Designing a minibinder against a PucR helix-turn-helix domain-containing protein

The chemical problem at this site is an exposed strand edge flanked by helices. Its backbone offers hydrogen bonds, while the surrounding side chains are largely greasy, so a binder has to fit both at once. The target is the PucR C-terminal helix-turn-helix domain-containing protein from Candidatus Atribacteria bacterium CG2_30_33_13, possibly just one domain of it. All structures and binding outcomes here are computed, and none is measured.

Target sequence: MGDKIKNTISQRMKFKVTIGIGEYHEGIRGLNKSFKEATQALDVGSRLLGAGDIYHVDNLGIGRLLTEIKDESQKEFIEKTIYSTKGNKEKKINEFLLETLQGFFDNNLSITKTAKALFMHRNTLLYRLGKIRKITGLDPKKFDDAVQLRVALKMKIYQDGEKIK

Starting 67-residue minibinder: GRPPPAFVIQLEGDPEVISLEQDPEEEEEVEETEEERLARYERYKDEIVEIFEENGITVKAAEVLPL

Folding the sequences together gives this model.
């Protein structure tokens, strides 16, 4: 259903649109609440998943929680989790390691699937995950640590995304 | 589950008219007033709402985000 509508819009409009959809709410203030939810869906969806699609507020998953956390708190968590390991000198994870980490998460923490998806040898992937562990103090292969890294990475993508005007 | 939701729409580019700048003999530019731009955005909104309604989805209200 959503794909059919998205395709029709693309054909008739000749340009991309991003659409956020809220829920129905009763009462005089229900429409306003629905618009706020639609705006959240558009903001989160476009920043995390990309422009040009239709996003329902109910389908944002953990992404909706990001709109309820203060920007300053998100930035602090990103900094402490990815960019600082408690040392006096900052070691910064580079974009290449972040892409590796994202690929690892996208492939369900599978070494084999990730190595294939990123077009690298298994040993190279293990080396890079080891570097991420040394920099962050968190082991991407350990579930509890991966959860922290995954949340921080989603927050980074969200904060780096362009805000709706 | 019957009631329609609210929609918010962001336009991801406006196809209005950069191709004319590739012809150096046509230097005339047409500047759109803000009122004309808003009317154009309203037409885009109406067309999008129509597409949803053609597919059986009622739209309670829709708003195109300002630039």
């Amino acid at each position: 259903m959503g794909d059919k509508i998205k395709n029709t819009i693309s054909q008739r409009m000749k340009f991309k649109v991003t659409i956020g959809i809220g829920e129905y709410h009763e009462g005089i203030r229900g429409l306003n609440k629905s618009f706020k939810e639609a705006t959240q869906a558009l903001d989160v969806g476009s920043r995390l998943l990309g422009a040009g699609d239709i996003y329902h507020v109910d389908n944002l998953g953990i992404g909706r929680l990001l709109t309820e956390i203060k920007d300053e708190s998100q930035k602090e968590f990103i900094e402490k989790t990815i960019y600082s390991t408690k040392g006096n000198k900052e070691k910064k994870i580079n974009e290449f390691l972040l892409e590796t980490l994202q690929g690892f998460f996208d492939n369900n923490l599978s070494i084999t699937k990730t190595a294939k998806a990123l077009f690298m040898h298994r040993n190279t992937l293990l080396y890079r995950l080891g570097k991420i562990r040394k920099i962050t103090g968190l082991d991407p292969k350990k579930f509890d640590d991966a959860v922290q890294l995954r949340v921080a990475l989603k927050m980074k993508i969200y904060q780096d995304g362009e805000k709706i005007k | 589950g019957r009631p329609p939701p609210a929609f918010v729409i962001q336009l991801e580019g406006d196809p209005e008219v950069i191709s004319l700048e590739q012809d150096p003999e046509e230097e005339e530019e047409v500047e759109e007033t803000e009122e004309e731009r808003l009317a154009r955005y309203e037409r885009y909104k109406d067309e999008i709402v129509e597409i949803f309604e053609e597919n059986g989805i009622t739209v309670k209200a829709a708003e195109v985000l300002p630039l």

The binder's first strand pairs with the target's backbone from Lys16 to Gly22. Its helix rests against the target's Ile5, Arg12 and Met13, and its second strand covers the target's Phe35. Every change below is to the binder, and each candidate is built from and compared with the current lead, initially this starting design.

1. Changing Ile9 to Ala, Leu11 to Asp and Glu47 to Lys seems, in the predictions, to diminish affinity greatly. The original residues touch the target's Ile19, Phe15 and Met13, respectively, but the candidate has no reliable pose. Shrinking one hydrophobic side chain and charging another plausibly spoils the packing, though no change is tested alone.

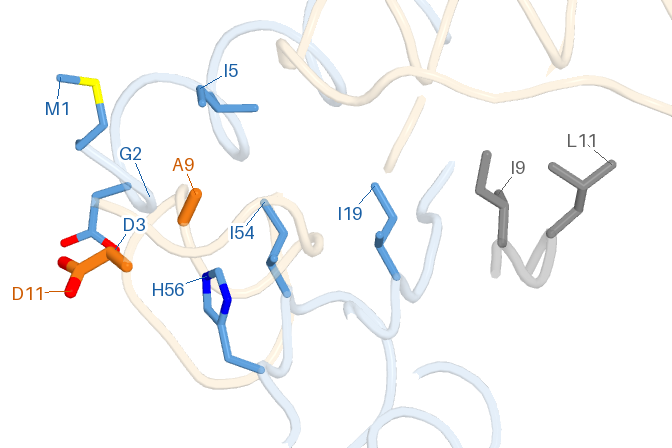
Ile9 to Ala and Leu11 to Asp, overlaid on the earlier pose near target Ile5, Ile19 and Ile54, with old side chains gray, new ones orange and target residues blue. Only one of the repeated predictions is pictured each time, with dashes for its possible hydrogen bonds; the discussion ignores those that don't recur across predictions.

2. If we introduce Glu12 to Arg, Glu54 to Asp and Ala61 to Val, we see far looser predicted binding, with no dependable placement. Glu12 normally hydrogen bonds to the target's Thr18 and sits against its Lys16, where another positive charge may be unwelcome. The shorter Asp54 might miss the salt bridge to target Arg12, and Val61 might crowd target Leu31 and Phe35.

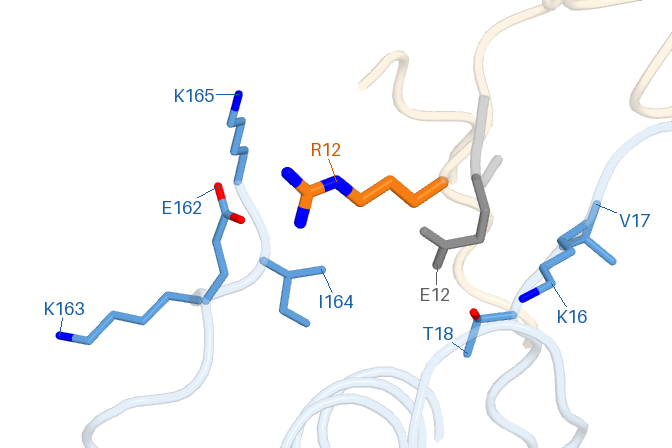
Glu12 to Arg, overlaid on the earlier pose beside target Lys16, Val17 and Thr18.

3. The variant with Ala6 to Arg and Phe7 to Met loses much of its predicted affinity, and its position becomes uncertain. In the lead, Ala6 nestles against the target's Ser34 and Phe35, while Phe7 covers its Ile19 and Ile21. A long, charged arginine looks ill suited to that first spot, but the methionine could also contribute.

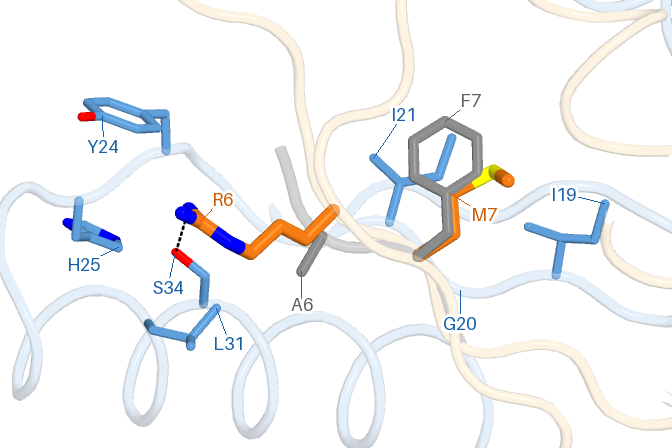
Ala6 to Arg and Phe7 to Met, with target Ile19, Ile21, Leu31 and Ser34.

4. The binder is changed by Arg2 to Ser and Leu65 to Asn, and what follows is impaired binding in the model. Position 2 has no lasting contact either way. Leu65 lies against the target's Leu42 and Ile164, whereas Asn65 only grazes its Leu42 and Lys165, so lost hydrophobic cover is a plausible cause.

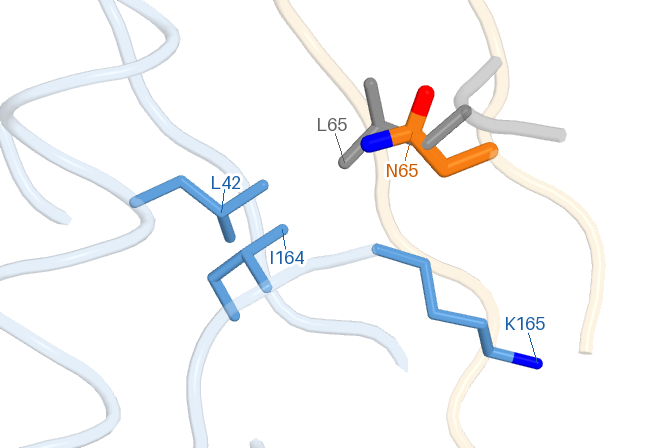
Leu65 to Asn, with target Leu42, Ile164 and Lys165.

5. One would expect the variant with Phe7 to Leu and Leu67 to Gln to bind more tightly than the current lead. Leu7 touches the target's Ile19 and Ile21 just as Phe7 does, and position 67 stays off the interface. Binder Phe52 now reaches target Ile21, perhaps because leucine leaves more room, but some hydrogen bonds disappear elsewhere, so the contacts only partly explain the gain. Both changes carry forward.

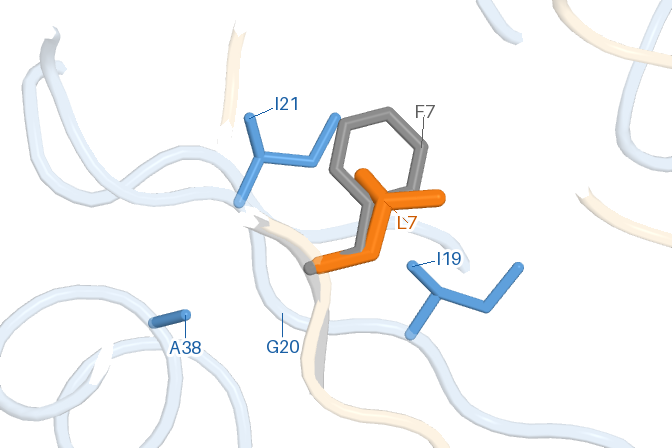
Phe7 to Leu, with target Ile19, Gly20 and Ile21.

6. The mutant with Ala6 to Phe and Asp14 to Leu should, by computation, bind far less avidly than the current lead. Position 6 gives up its backbone hydrogen bond to target Gly22 and turns up at target Thr39 and Ile164. Position 14 moves from near target Phe15 to skim the stretch from Ile21 to Tyr24. The binder has evidently shifted, possibly because the ring cannot fit where alanine does.

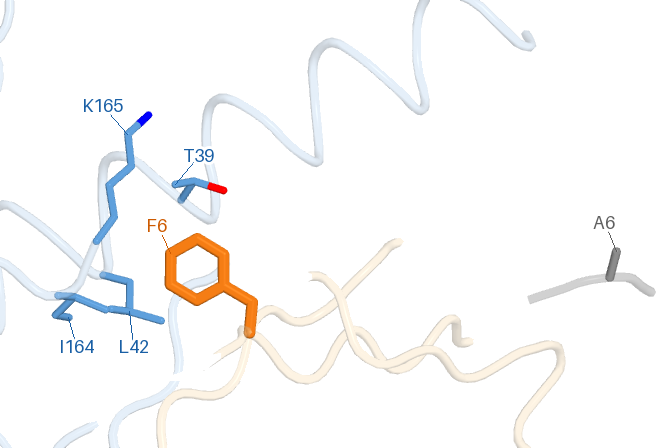
Ala6 to Phe, with the old binder overlaid on the new pose near target Thr39, Leu42 and Ile164.

7. Changing Gln10 to Arg seems to enhance modelled affinity. Arg10 keeps the backbone hydrogen bond to target Thr18 and the contact with target Leu42, and adds a hydrogen bond to target Ser46. Its longer chain can probably lie across the leucine and still deliver a polar tip. Binder Glu12 also regains its hydrogen bond to Thr18. This candidate becomes the lead.

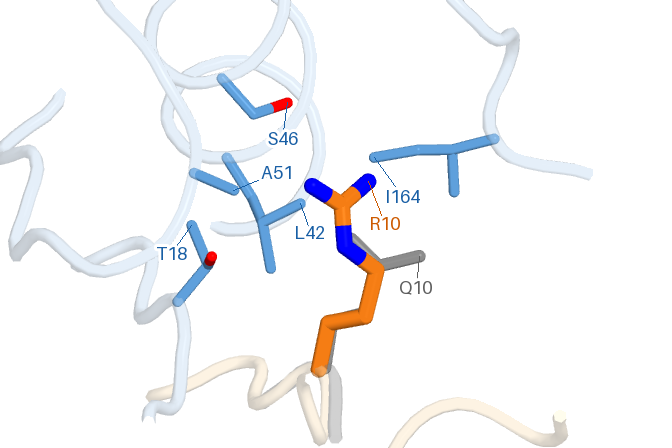
Gln10 to Arg, with target Thr18, Leu42 and Ser46.

8. If we introduce Glu12 to Ala and Phe52 to Ile, predicted binding becomes much looser, and no trustworthy pose emerges. Alanine cannot make Glu12's side-chain hydrogen bond to target Thr18. Isoleucine may be too short to span the target's Ile5, Ile19 and Ile21 as Phe52 does. Either loss could be responsible.

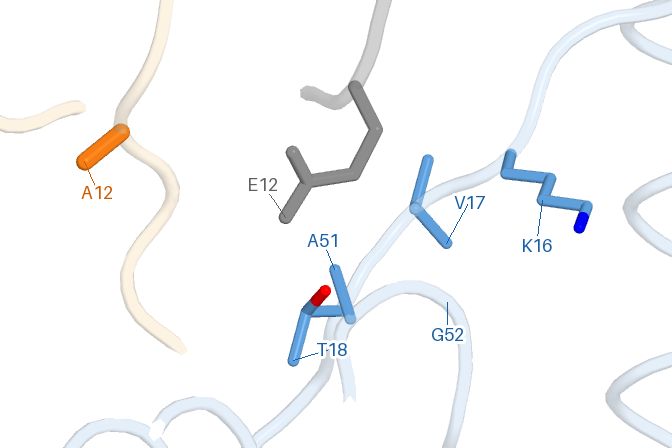
Glu12 to Ala, overlaid on the earlier pose beside target Lys16, Thr18 and Ala51.

9. The variant with Pro5 to Lys, Ala6 to Ile and Glu16 to Pro gains predicted affinity. Lys5 keeps proline's contact with target Ile21 and adds a salt bridge to target Glu23. Ile6 retains the backbone bond to target Gly22 and extends the packing from Ser34 and Phe35 to the target's Leu31, suggesting room for a branched aliphatic group. Position 16 stays clear of the target, while binder Pro4 gains a backbone bond to target Tyr24. The changes share the credit, and all enter the lead.

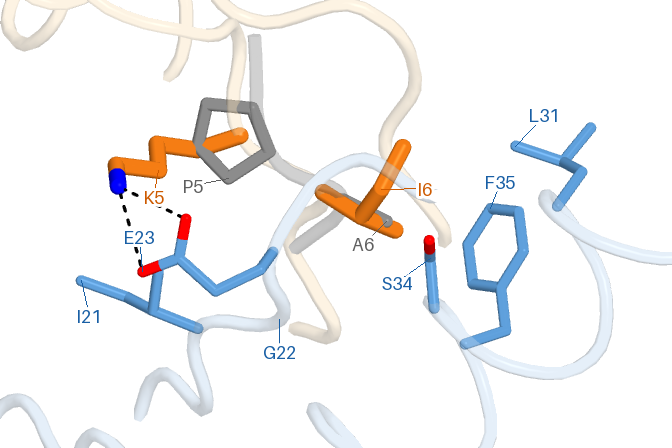
Pro5 to Lys and Ala6 to Ile, with target Ile21, Glu23, Leu31 and Phe35.

10. The binder is changed by Pro15 to Val alone, and the predicted result is severely impaired binding, without a settled pose. Pro15 rests on the target's Phe15. Since valine is also hydrophobic, the likely loss is proline's ring, which restrains the loop and stacks well against aromatic faces.

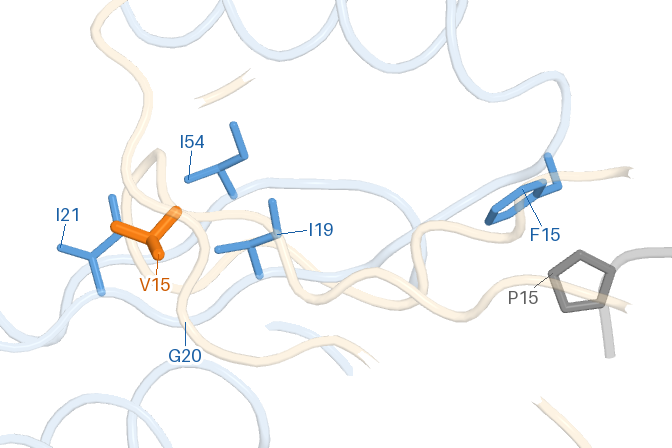
Pro15 to Val, overlaid on the earlier pose near target Phe15.

11. One would expect the variant with Lys5 to Glu, Val8 to Phe and Pro15 to Ser to bind far more weakly. Glu5 forfeits the salt bridge and puts like charge near target Glu23, and Ser15 lets go of target Phe15. Phe8 touches the same target residues as valine (Phe35, Ala38 and Thr39), so its bulk adds no new partner. Binder Pro4 also loses its bond to target Tyr24.

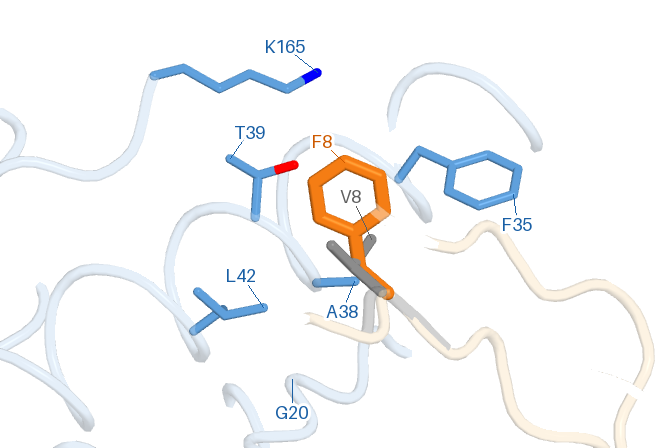
Val8 to Phe, with target Gly20, Phe35, Ala38 and Thr39.

12. The mutant with Pro15 to Val, Tyr44 to His and Phe52 to Asp should bind much less avidly in the model, which cannot place it reliably. Val15 is already damaging alone, so we learn little about the others. Still, Asp52 would put a charge among target isoleucines, and His44 offers less surface than tyrosine to target Met13 and Phe15.

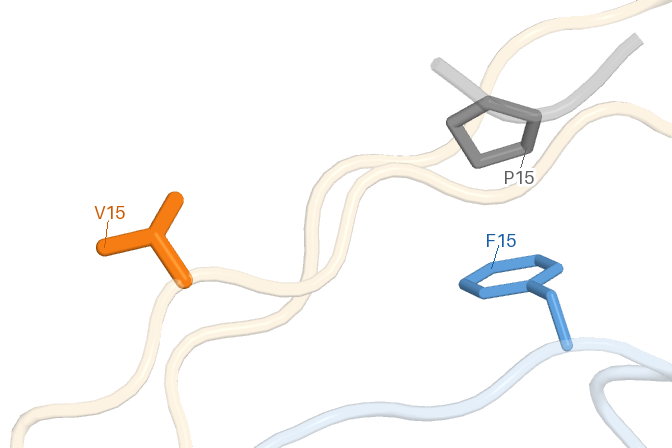
Pro15 to Val in this candidate, overlaid on the earlier pose beside target Phe15.

13. Changing Pro4 to Asp, Glu12 to Gln and Leu65 to Ser seems to diminish computed affinity. Asp4 preserves the contacts with target Tyr24. Gln12 keeps the backbone bond to target Lys16 but loses its packing and the hydrogen bond to target Thr18, hinting that the carboxylate matters. Ser65 also drops away from target Ile164, so the cause is unresolved.

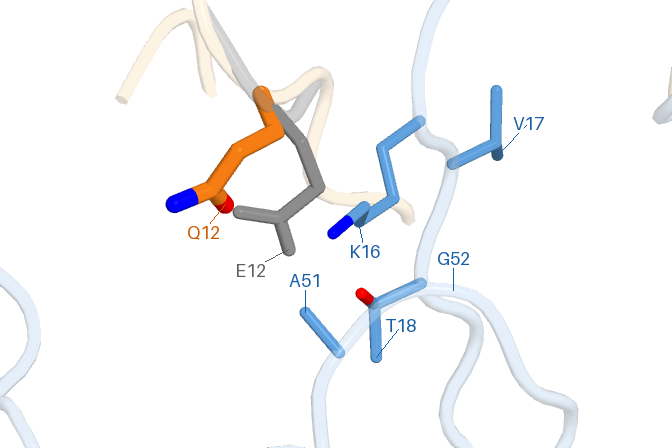
Glu12 to Gln, with target Lys16, Val17, Thr18 and Ala51.

14. If we introduce Glu47 to Asn and Leu65 to Tyr, predicted binding holds about steady, and the lead stays. Asn47 leaves target Met13, and Tyr65 trades target Ile164 for a glancing touch on Leu42, while binder Leu11 regains target Phe15. Neither lost contact looks essential, which weakens the case that lost packing at position 65 explains candidates 4 and 13.

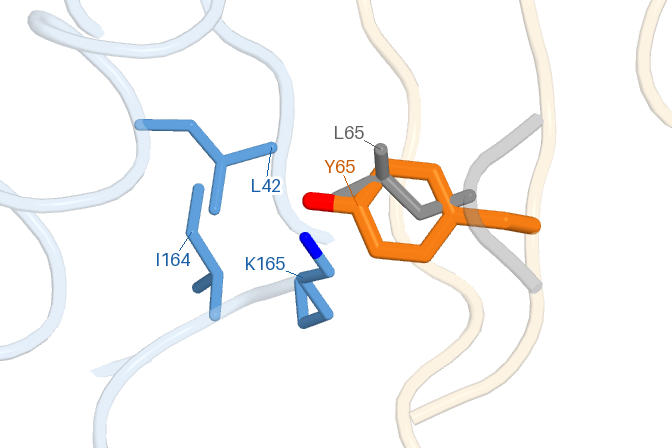
Leu65 to Tyr, with target Leu42, Ile164 and Lys165.

15. The variant with Pro4 to Phe, Leu7 to Phe and Val8 to Arg loses a great deal of predicted affinity. Local contacts hardly explain this: Phe4 still holds target Tyr24, Phe7 adds target Ile21, and Arg8 adds a hydrogen bond to target Thr39. However, binder Ile6 slips off target Gly22 and Leu31, and burying arginine against target Phe35 and Ala38 is probably costly.

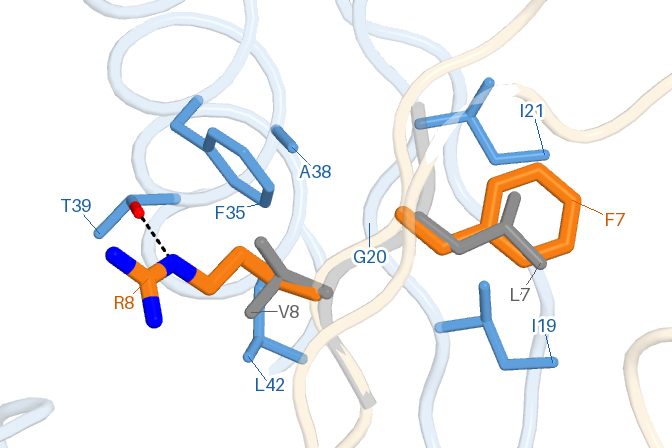
Val8 to Arg and Leu7 to Phe, with target Ile19, Ile21, Phe35 and Thr39.

16. The binder is changed by Lys5 to Asn, Leu7 to Phe and Arg10 to Gln, and modelled binding is greatly impaired. Asn5 loses the salt bridge to target Glu23, Gln10 loses the hydrogen bond to target Ser46, and binder Pro4 loses its bond to target Tyr24. Phe7 again reaches target Ile21, evidently without compensating. The reversal at position 10 agrees with candidate 7.

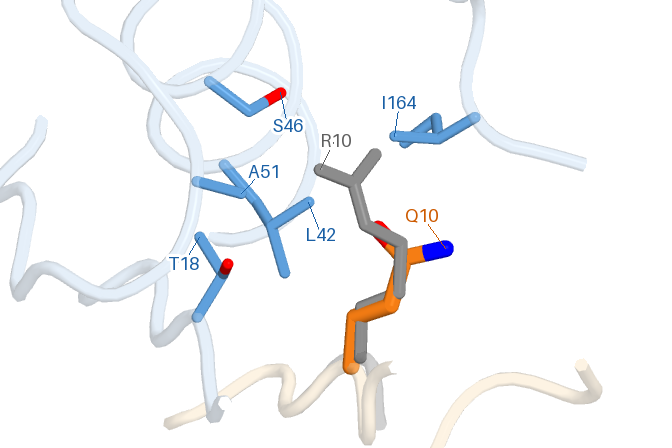
Arg10 to Gln, with target Thr18, Leu42 and Ser46.

The best design overall is candidate 9, which has a confidently modelled interface and is predicted to bind far better than the start. It carries Pro5 to Lys, Ala6 to Ile, Phe7 to Leu, Gln10 to Arg, Glu16 to Pro and Leu67 to Gln.

Final sequence: GRPPKILVIRLEGDPPVISLEQDPEEEEEVEETEEERLARYERYKDEIVEIFEENGITVKAAEVLPQ

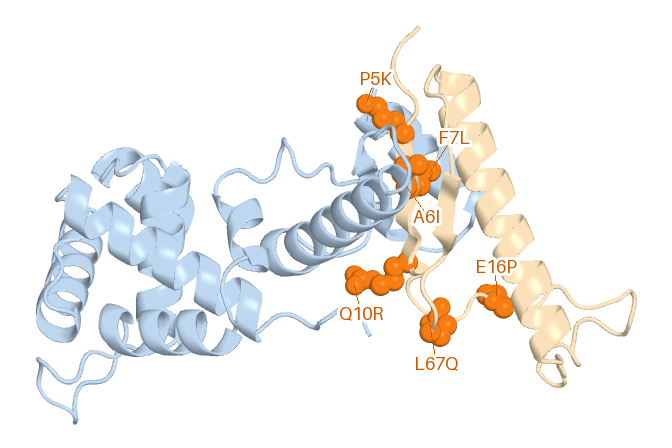
The final complex, with the target pale blue, the binder pale orange and side chains that differ from the start as orange spheres.

The predictions favor a binder whose positions 4, 6, 8, 10 and 12 pair with the backbone of the target's Tyr24, Gly22, Gly20, Thr18 and Lys16. Along that strand they favor modest aliphatic side chains (Ile6, Leu7, Val8), with charges where polar partners lie within reach: Lys5 for target Glu23, Arg10 for target Ser46 and Glu12 for target Thr18. Pro15 should stay against target Phe15, and the binder helix keeps Tyr44, Ile48, Ile51 and Phe52 on the hydrophobic patch, with Glu54 meeting target Arg12.

They disfavor aromatic bulk or arginine at positions 6 and 8, replacing Glu12, Pro15 or Phe52, and possibly small polar residues at 65. Only the preferences for Arg10 and Pro15 rest on single changes, and the rest are inferred from combined changes and modelled contacts.